The target was a TcdB toxin N-terminal helical domain-containing protein from Escherichia coli, possibly a single domain of it. Its binding site was mostly helical, mixing hydrophobic side chains with polar and charged ones.

Target sequence: MSPKDKKLIKILKDEIRTYISLPEKNSRKGIESLKNQASILEKLRADVSPVVQDNISEIISSLHSEYKSLKVEIDKKFM

Starting binder, a nanobody numbered sequentially along its chain: QVQLVESGGGLVQAGGSLRLSCAASGSISIFRSMGWYRQAPGKQRELVATIGITGKLKYADSVKGRFTISRDNAKNTVYLQMNSLKPEDTAVYYCRHLELGDDDFYDYWGQGTQVTVSS

Computed backbone of the complex, before any changes:
């Protein structure tokens, strides 16, 4: 991994810690955290082995699905 | 170096249950995706179940409702409870940990444990 990738990993770990510690994940902060995690993983995926790429792609897909579900929940509350 | 130690495989009659365990040596980390894969003779290895770093669960369609994945982060251990076993579940089951380390992703695989379901 390059120095840039090592920095991205540190940022990703911090974002994951923040998400896990949120008192309410169906919130603006929760959605933003999931989006940030996916964005960082997209950048890292290009620099890993094909087997790890497949796992990262599954994680990204799960993150996208989760934040879309949270967004629907939040939109329903405010309608 | 992280080593994965699998246990709980064996021979069981159809309709029976087995519980697989997989413990990782080394330091404890909350940054692990853990899971189980299986390979039957003459087939490609396939995903059975995974737990993502944030706790998201995923199952193969063929095992939904029968298999339950769980983990104990305090022990770096993942479990697979296999109920209502069928002959088509016969395979070598492999534990996998994908760790988000300090400077890279680390991909760890177990040696595999045989599960045989007799009709």
């Amino acid at each position: 991994m390059s120095p840039k990738d090592k920095k991205l990993i540190k940022i990703l770990k911090d974002e994951i810690r923040t998400y896990i510690s949120l008192p309410e994940k169906n919130s603006r902060k929760g959605i933003e955290s999931l989006k940030n995690q996916a964005s960082i993983l997209e950048k890292l995926r290009a620099d890993v082995s094909p087997v790890v790429q497949d796992n990262i792609s599954e994680i990204i897909s799960s993150l996208h699905s989760e934040y879309k579900s949270l967004k629907v929940e939040i939109d329903k509350k405010f309608m | 170096q992280v080593q994965l130690v699998e246990s709980g495989g064996g021979l069981v009659q159809a309709g029976g249950s087995l519980r697989l365990s997989c413990a990782a040596s080394g330091s404890i980390s909350i940054f692990r995706s853990m899971g189980w894969y299986r390979q039957a003779p003459g087939k490609q290895r396939e995903l059975v179940a995974t737990i993502g770093i944030t706790g998201k669960l995923k199952y193969a369609d063929s095992v939904k409702g029968r298999f339950t994945i769980s983990r104990d982060n305090a022990k770096n251990t993942v479990y697979l409870q296999m109920n209502s076993l069928k002959p088509e579940d016969t395979a070598v089951y492999y534990c996998r940990h994908l760790e988000l380390g300090d400077d890279d992703f680390y991909d760890y695989w177990g040696q595999g444990t045989q599960v045989t379901v007799s009709s």

Nothing was measured in the laboratory: every structure was modelled, and every mutation was judged by computation. Each trial was compared with the working design, the best one up to that point.

## Trial 1: F105V

With F105V, in the binder's CDR3 loop, predicted affinity rose. Phe105 had packed against the target's Met1, Leu41, Leu44, Val52 and Ile56. Valine kept Val52 and Ile56, gave up the rest and added Asn55, while binder Asp103 gained a salt bridge to target Lys6. The smaller hydrophobic side chain may have let the loop settle more comfortably. This variant became the working design.

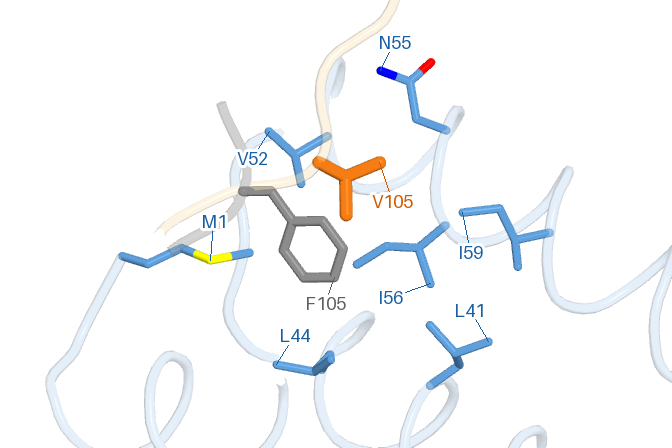
F105V near target Val52, Asn55 and Ile56, with the old side chain gray, the new one orange and target residues blue. Throughout, dashed lines are the polar contacts of just the one model drawn; some don't hold up in repeat predictions, and the text doesn't count them.

## Trial 2: Y106L

The CDR3 mutation Y106L came out behind in the prediction. Neither side chain touched the target consistently, so contacts did not explain the loss. The aromatic ring may have supported the loop's shape, and Tyr106 was kept.

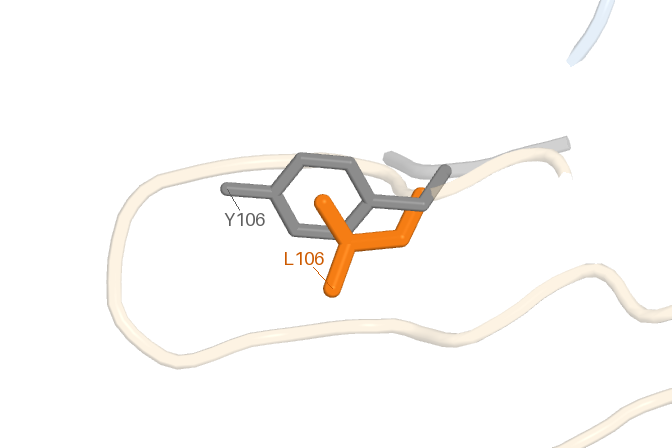
Y106L, with no target residue close enough to draw.

## Trial 3: T54D and L100G

Together, T54D in CDR2 and L100G in CDR3 scored far below the working design, leaving no reliable model of the complex. Thr54 had packed on target Tyr19 and hydrogen-bonded to Glu66. Leu100 had packed on target Leu12 and Ile59, with a backbone hydrogen bond to Lys13. Aspartate might repel Glu66, and glycine removed a hydrophobic side chain, so either could have been responsible. Both were discarded.

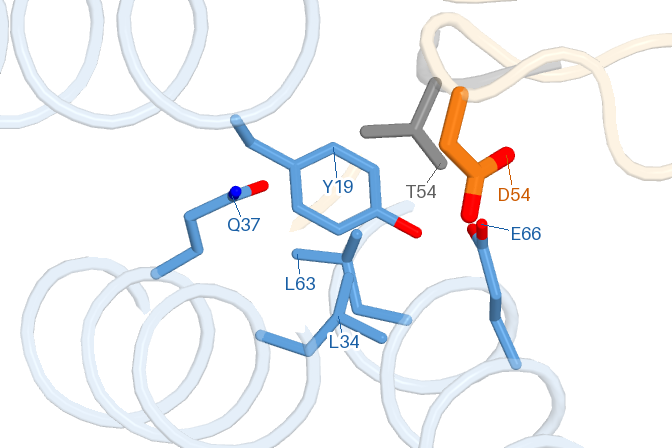
T54D near target Tyr19 and Glu66, with the variant laid onto the earlier design's pose.

## Trial 4: D107G

D107G, in CDR3, was predicted to boost binding greatly. Asp107 had rested against target Asn55, which glycine only grazed, but the backbone of binder Val105 now hydrogen-bonded to that asparagine. Removing the side chain probably gave the loop room or flexibility to form this bond. Gly107 joined Val105 in the working design.

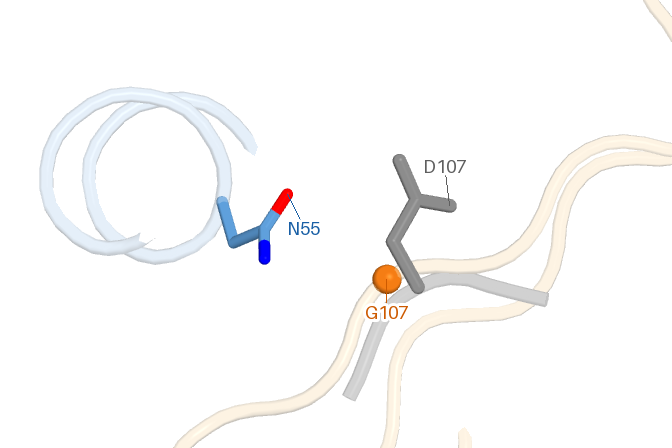
D107G beside target Asn55.

## Trial 5: I53Y and D102M

Predicted affinity fell sharply when I53Y in CDR2 was combined with D102M in CDR3. Ile53 had packed on target Ile16 and Ile59; tyrosine kept Ile16, lost Ile59 and hydrogen-bonded to Gln37. Asp102 had formed a salt bridge with target Lys13, whereas methionine merely brushed Ile9. The new hydrogen bond evidently did not offset the costs, which could not be assigned to either mutation. Neither was retained.

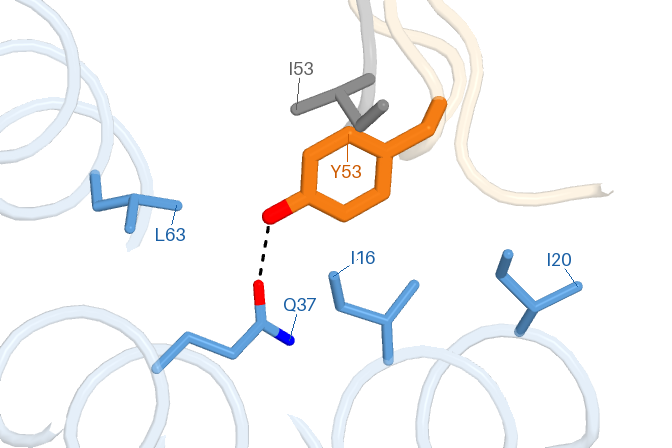
I53Y near target Ile16, Ile20, Gln37 and Leu63, with the old binder laid onto the new pose.

## Trial 6: F31Q

F31Q, in CDR1, came out far behind in the prediction, and the binder could no longer be placed with confidence. Phe31 had lain against target Lys13, Ile16 and Arg17. A ring can cover both an isoleucine and the long aliphatic stems of basic residues, which a neutral, polar glutamine probably did poorly. Phe31 stayed.

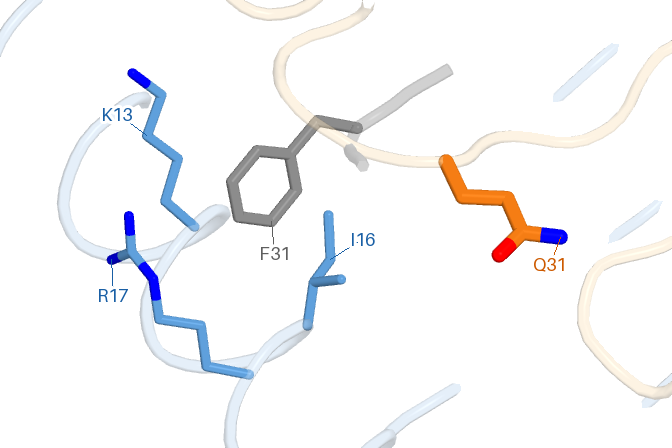
F31Q beside target Lys13, Ile16 and Arg17.

## Trial 7: K58R and L98D

The pairing of K58R in CDR2 with L98D in CDR3 was predicted to diminish binding severely, and gave no dependable pose. Binder Lys58 had only skimmed target Ser65, while Leu98 had packed on target Asn55, Glu58 and Ile59. A carboxylate between an acidic and a hydrophobic residue was a plausible cause, although this trial alone could not separate the mutations. Both were dropped.

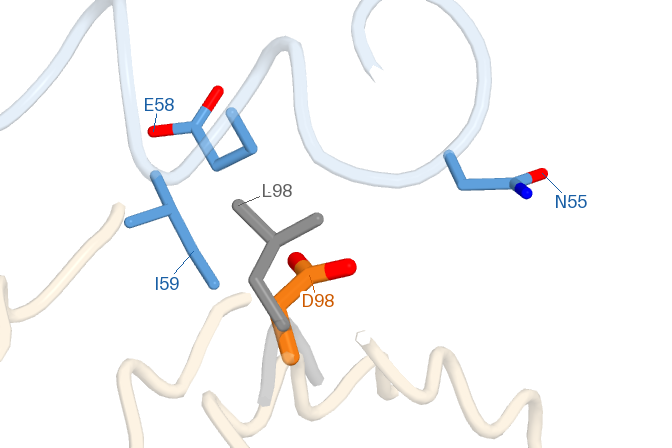
L98D beside target Asn55, Glu58 and Ile59.

## Trial 8: L100F

L100F, in CDR3, scored far below the working design and produced no trustworthy complex. Leu100 had packed on target Leu12 and made a backbone hydrogen bond to Lys13. Phenylalanine is also hydrophobic, so the fit probably depended on size and shape as well. Leucine was kept.

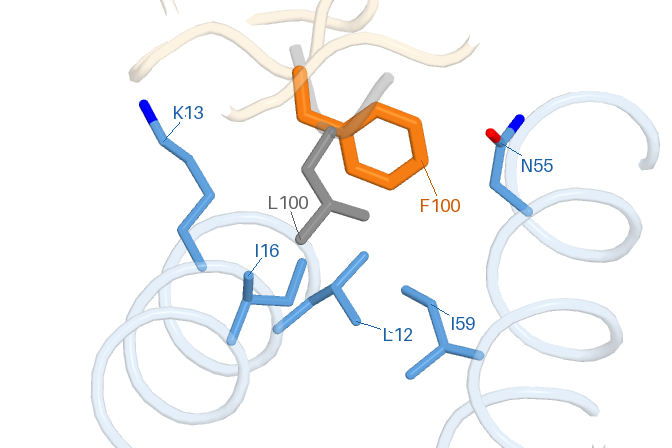
L100F among target Leu12, Lys13, Ile16 and Ile59.

## Trial 9: F31E and G52S

F31E in CDR1 and G52S in CDR2 together left predicted affinity about level. Glu31 still packed on target Lys13 and, in place of the ring's packing on Ile16 and Arg17, formed salt bridges with Lys13 and Arg17. Ser52 grazed target Ser62, as glycine had, and also Glu66. Binder Gly101 lost its backbone hydrogen bond to Lys13.

Charge pairing may have compensated for the missing ring in a way glutamine could not, though a contribution from Ser52 could not be excluded. The working design was unchanged.

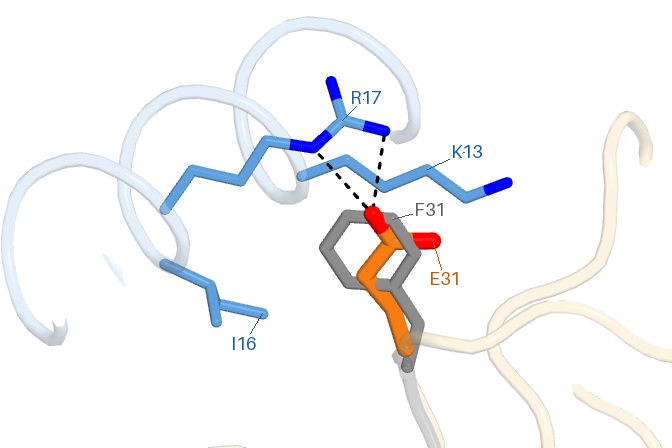
F31E beside target Lys13, Ile16 and Arg17.

## Trial 10: K58R

On its own, K58R in CDR2 scored about the same as the working design. Arginine packed on target Ser65, which lysine had only skimmed, but brought no clear benefit and was not adopted. This pointed to L98D as the damaging mutation in trial 7.

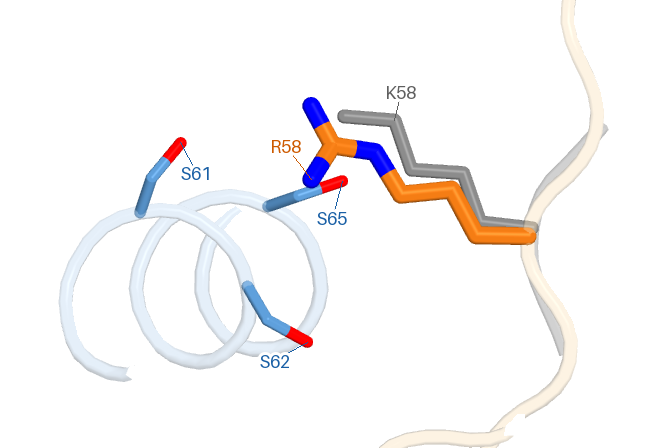
K58R near target Ser61, Ser62 and Ser65.

## Trial 11: L98N

Predicted affinity fell with L98N, in CDR3. Like leucine, asparagine packed on target Asn55 and Ile59, but it hydrogen-bonded to Glu58 instead of packing on it. Binder Lys58 also settled against target Ser65. Together with the aspartate result, this suggested that hydrophobic cover mattered more at position 98 than a polar bond. Leu98 remained.

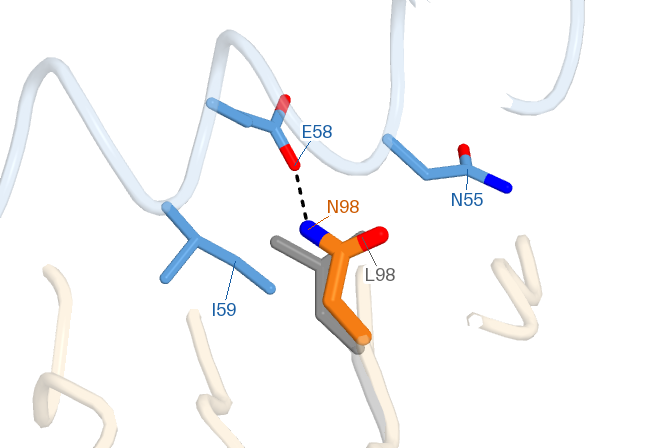
L98N beside target Asn55, Glu58 and Ile59.

## Trial 12: D102S

The CDR3 mutation D102S made no appreciable difference to predicted binding and was not kept. The salt bridge to target Lys13 disappeared, leaving only glancing contacts with Lys6, Ile9 and Lys13. That bridge therefore seemed dispensable. Suspicion for trial 5 shifted toward I53Y, although methionine at position 102 was never tested alone.

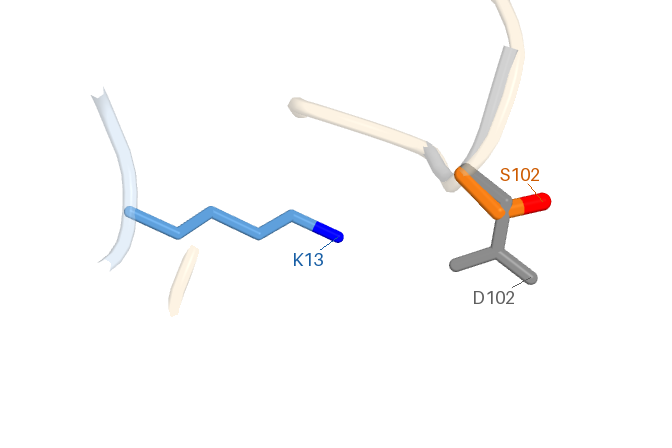
D102S near target Lys13.

## Trial 13: R96L and D104L

R96L and D104L, both in CDR3, came out far behind in the prediction. Arg96 had hydrogen-bonded to target Asn55 and formed a salt bridge with Glu58, whereas leucine made no lasting contact. Leu104 packed on target Met1 and Val52, which aspartate had only brushed along with Ile9, and binder Lys58 gained a hydrogen bond to target Ser61. Losing the arginine's polar bonds was the likelier cause, though it was not isolated. Neither mutation was carried forward.

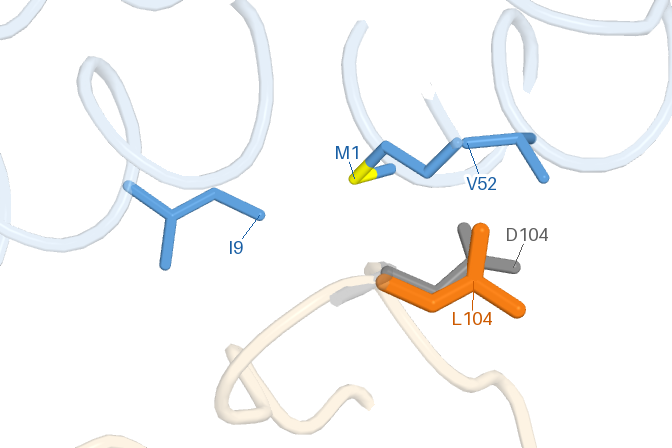
D104L near target Met1, Ile9 and Val52.

## Trial 14: G107Y

G107Y, in CDR3, caused a steep fall in predicted affinity, and no convincing pose emerged. Glycine had sat lightly against target Asn55. Since it outperformed both aspartate and tyrosine, the loop probably needed clearance or backbone freedom here. Gly107 stayed.

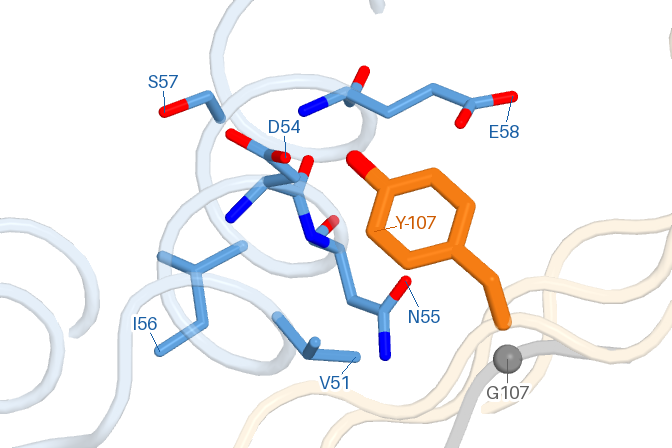
G107Y near target Asp54, Asn55 and Glu58, with the variant laid onto the earlier design's pose.

## Trial 15: E99Q and D104T

The CDR3 pair E99Q and D104T scored above the working design. Position 99 had no steady contact before or after. Thr104 grazed target Ile9 and Val52, as aspartate had, but no longer Met1. Elsewhere, binder Lys58, Arg96 and Asp103 gained packing on target Ser65, Glu58 and Met1, respectively, while binder Asp102 lost its salt bridge to Lys13.

Removing negative charge from an acidic loop may have helped it settle, but neither mutation could be credited alone. Both entered the working design.

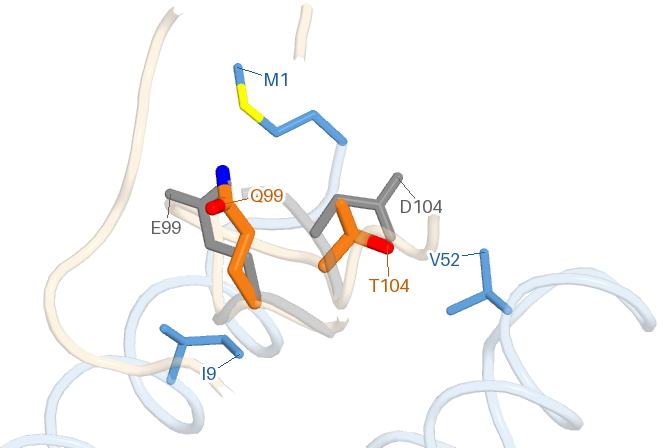
D104T and E99Q, with target Met1, Ile9 and Val52.

## Trial 16: K58M

With K58M, in CDR2, predicted affinity held roughly steady. Lysine had packed on target Ser65, while methionine only skimmed Ser62 and Ser65. As arginine had also been tolerated, neither the charge nor the exact contact seemed important. Lys58 was retained.

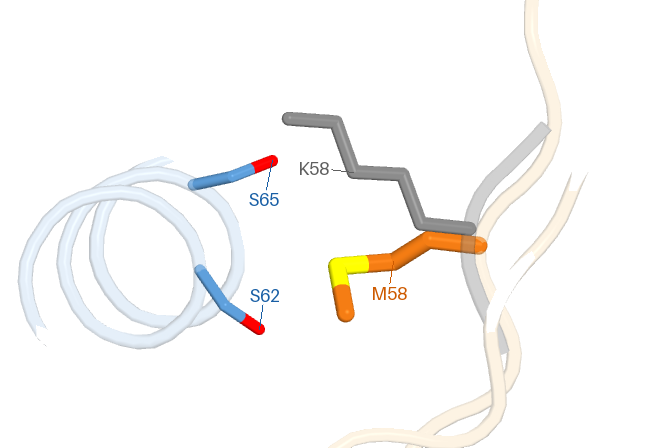
K58M near target Ser62 and Ser65.

## What the predictions favored

The best design came from trial 15 and carried E99Q, D104T, F105V and D107G, all in CDR3. It scored far above the starting nanobody, and its interface was modelled with confidence.

Final sequence: QVQLVESGGGLVQAGGSLRLSCAASGSISIFRSMGWYRQAPGKQRELVATIGITGKLKYADSVKGRFTISRDNAKNTVYLQMNSLKPEDTAVYYCRHLQLGDDTVYGYWGQGTQVTVSS

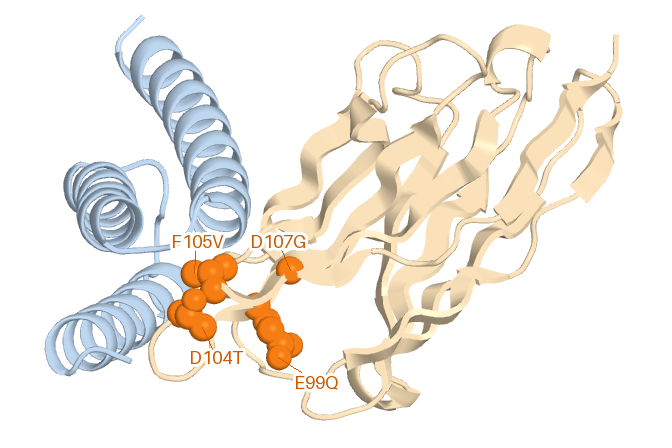
The final complex, with the target pale blue, the binder pale orange and side chains that differ from the start as orange spheres.

The predictions favored closely fitting hydrophobic side chains on the binder: Leu100 against target Leu12 and Lys13, Leu98 against Asn55 and Glu58, Val105 against Asn55 and Ile56 and, less certainly, Ile53 against Ile16 and Ile59. At the target's Lys13 and Arg17, Phe31 served well, and glutamate was tolerated when accompanied by G52S.

The favored polar contacts centered on target Asn55 and Glu58. Binder Arg96 engaged both, framework Tyr37 hydrogen-bonded to Glu58, and the Val105 backbone bonded to Asn55 once position 107 was glycine. Binder Thr54 also linked target Tyr19 and Glu66. Binder positions 58 and 102 were more forgiving, and the uncharged pair Gln99 and Thr104 was preferred to the original acids.

The predictions argued against aromatic bulk at binder positions 100, 105 and 107, polar residues at 98, glutamine at 31 and leucine in place of Tyr106. Replacing Ile53, Thr54 or Arg96 also looked risky, though each was changed only alongside another mutation.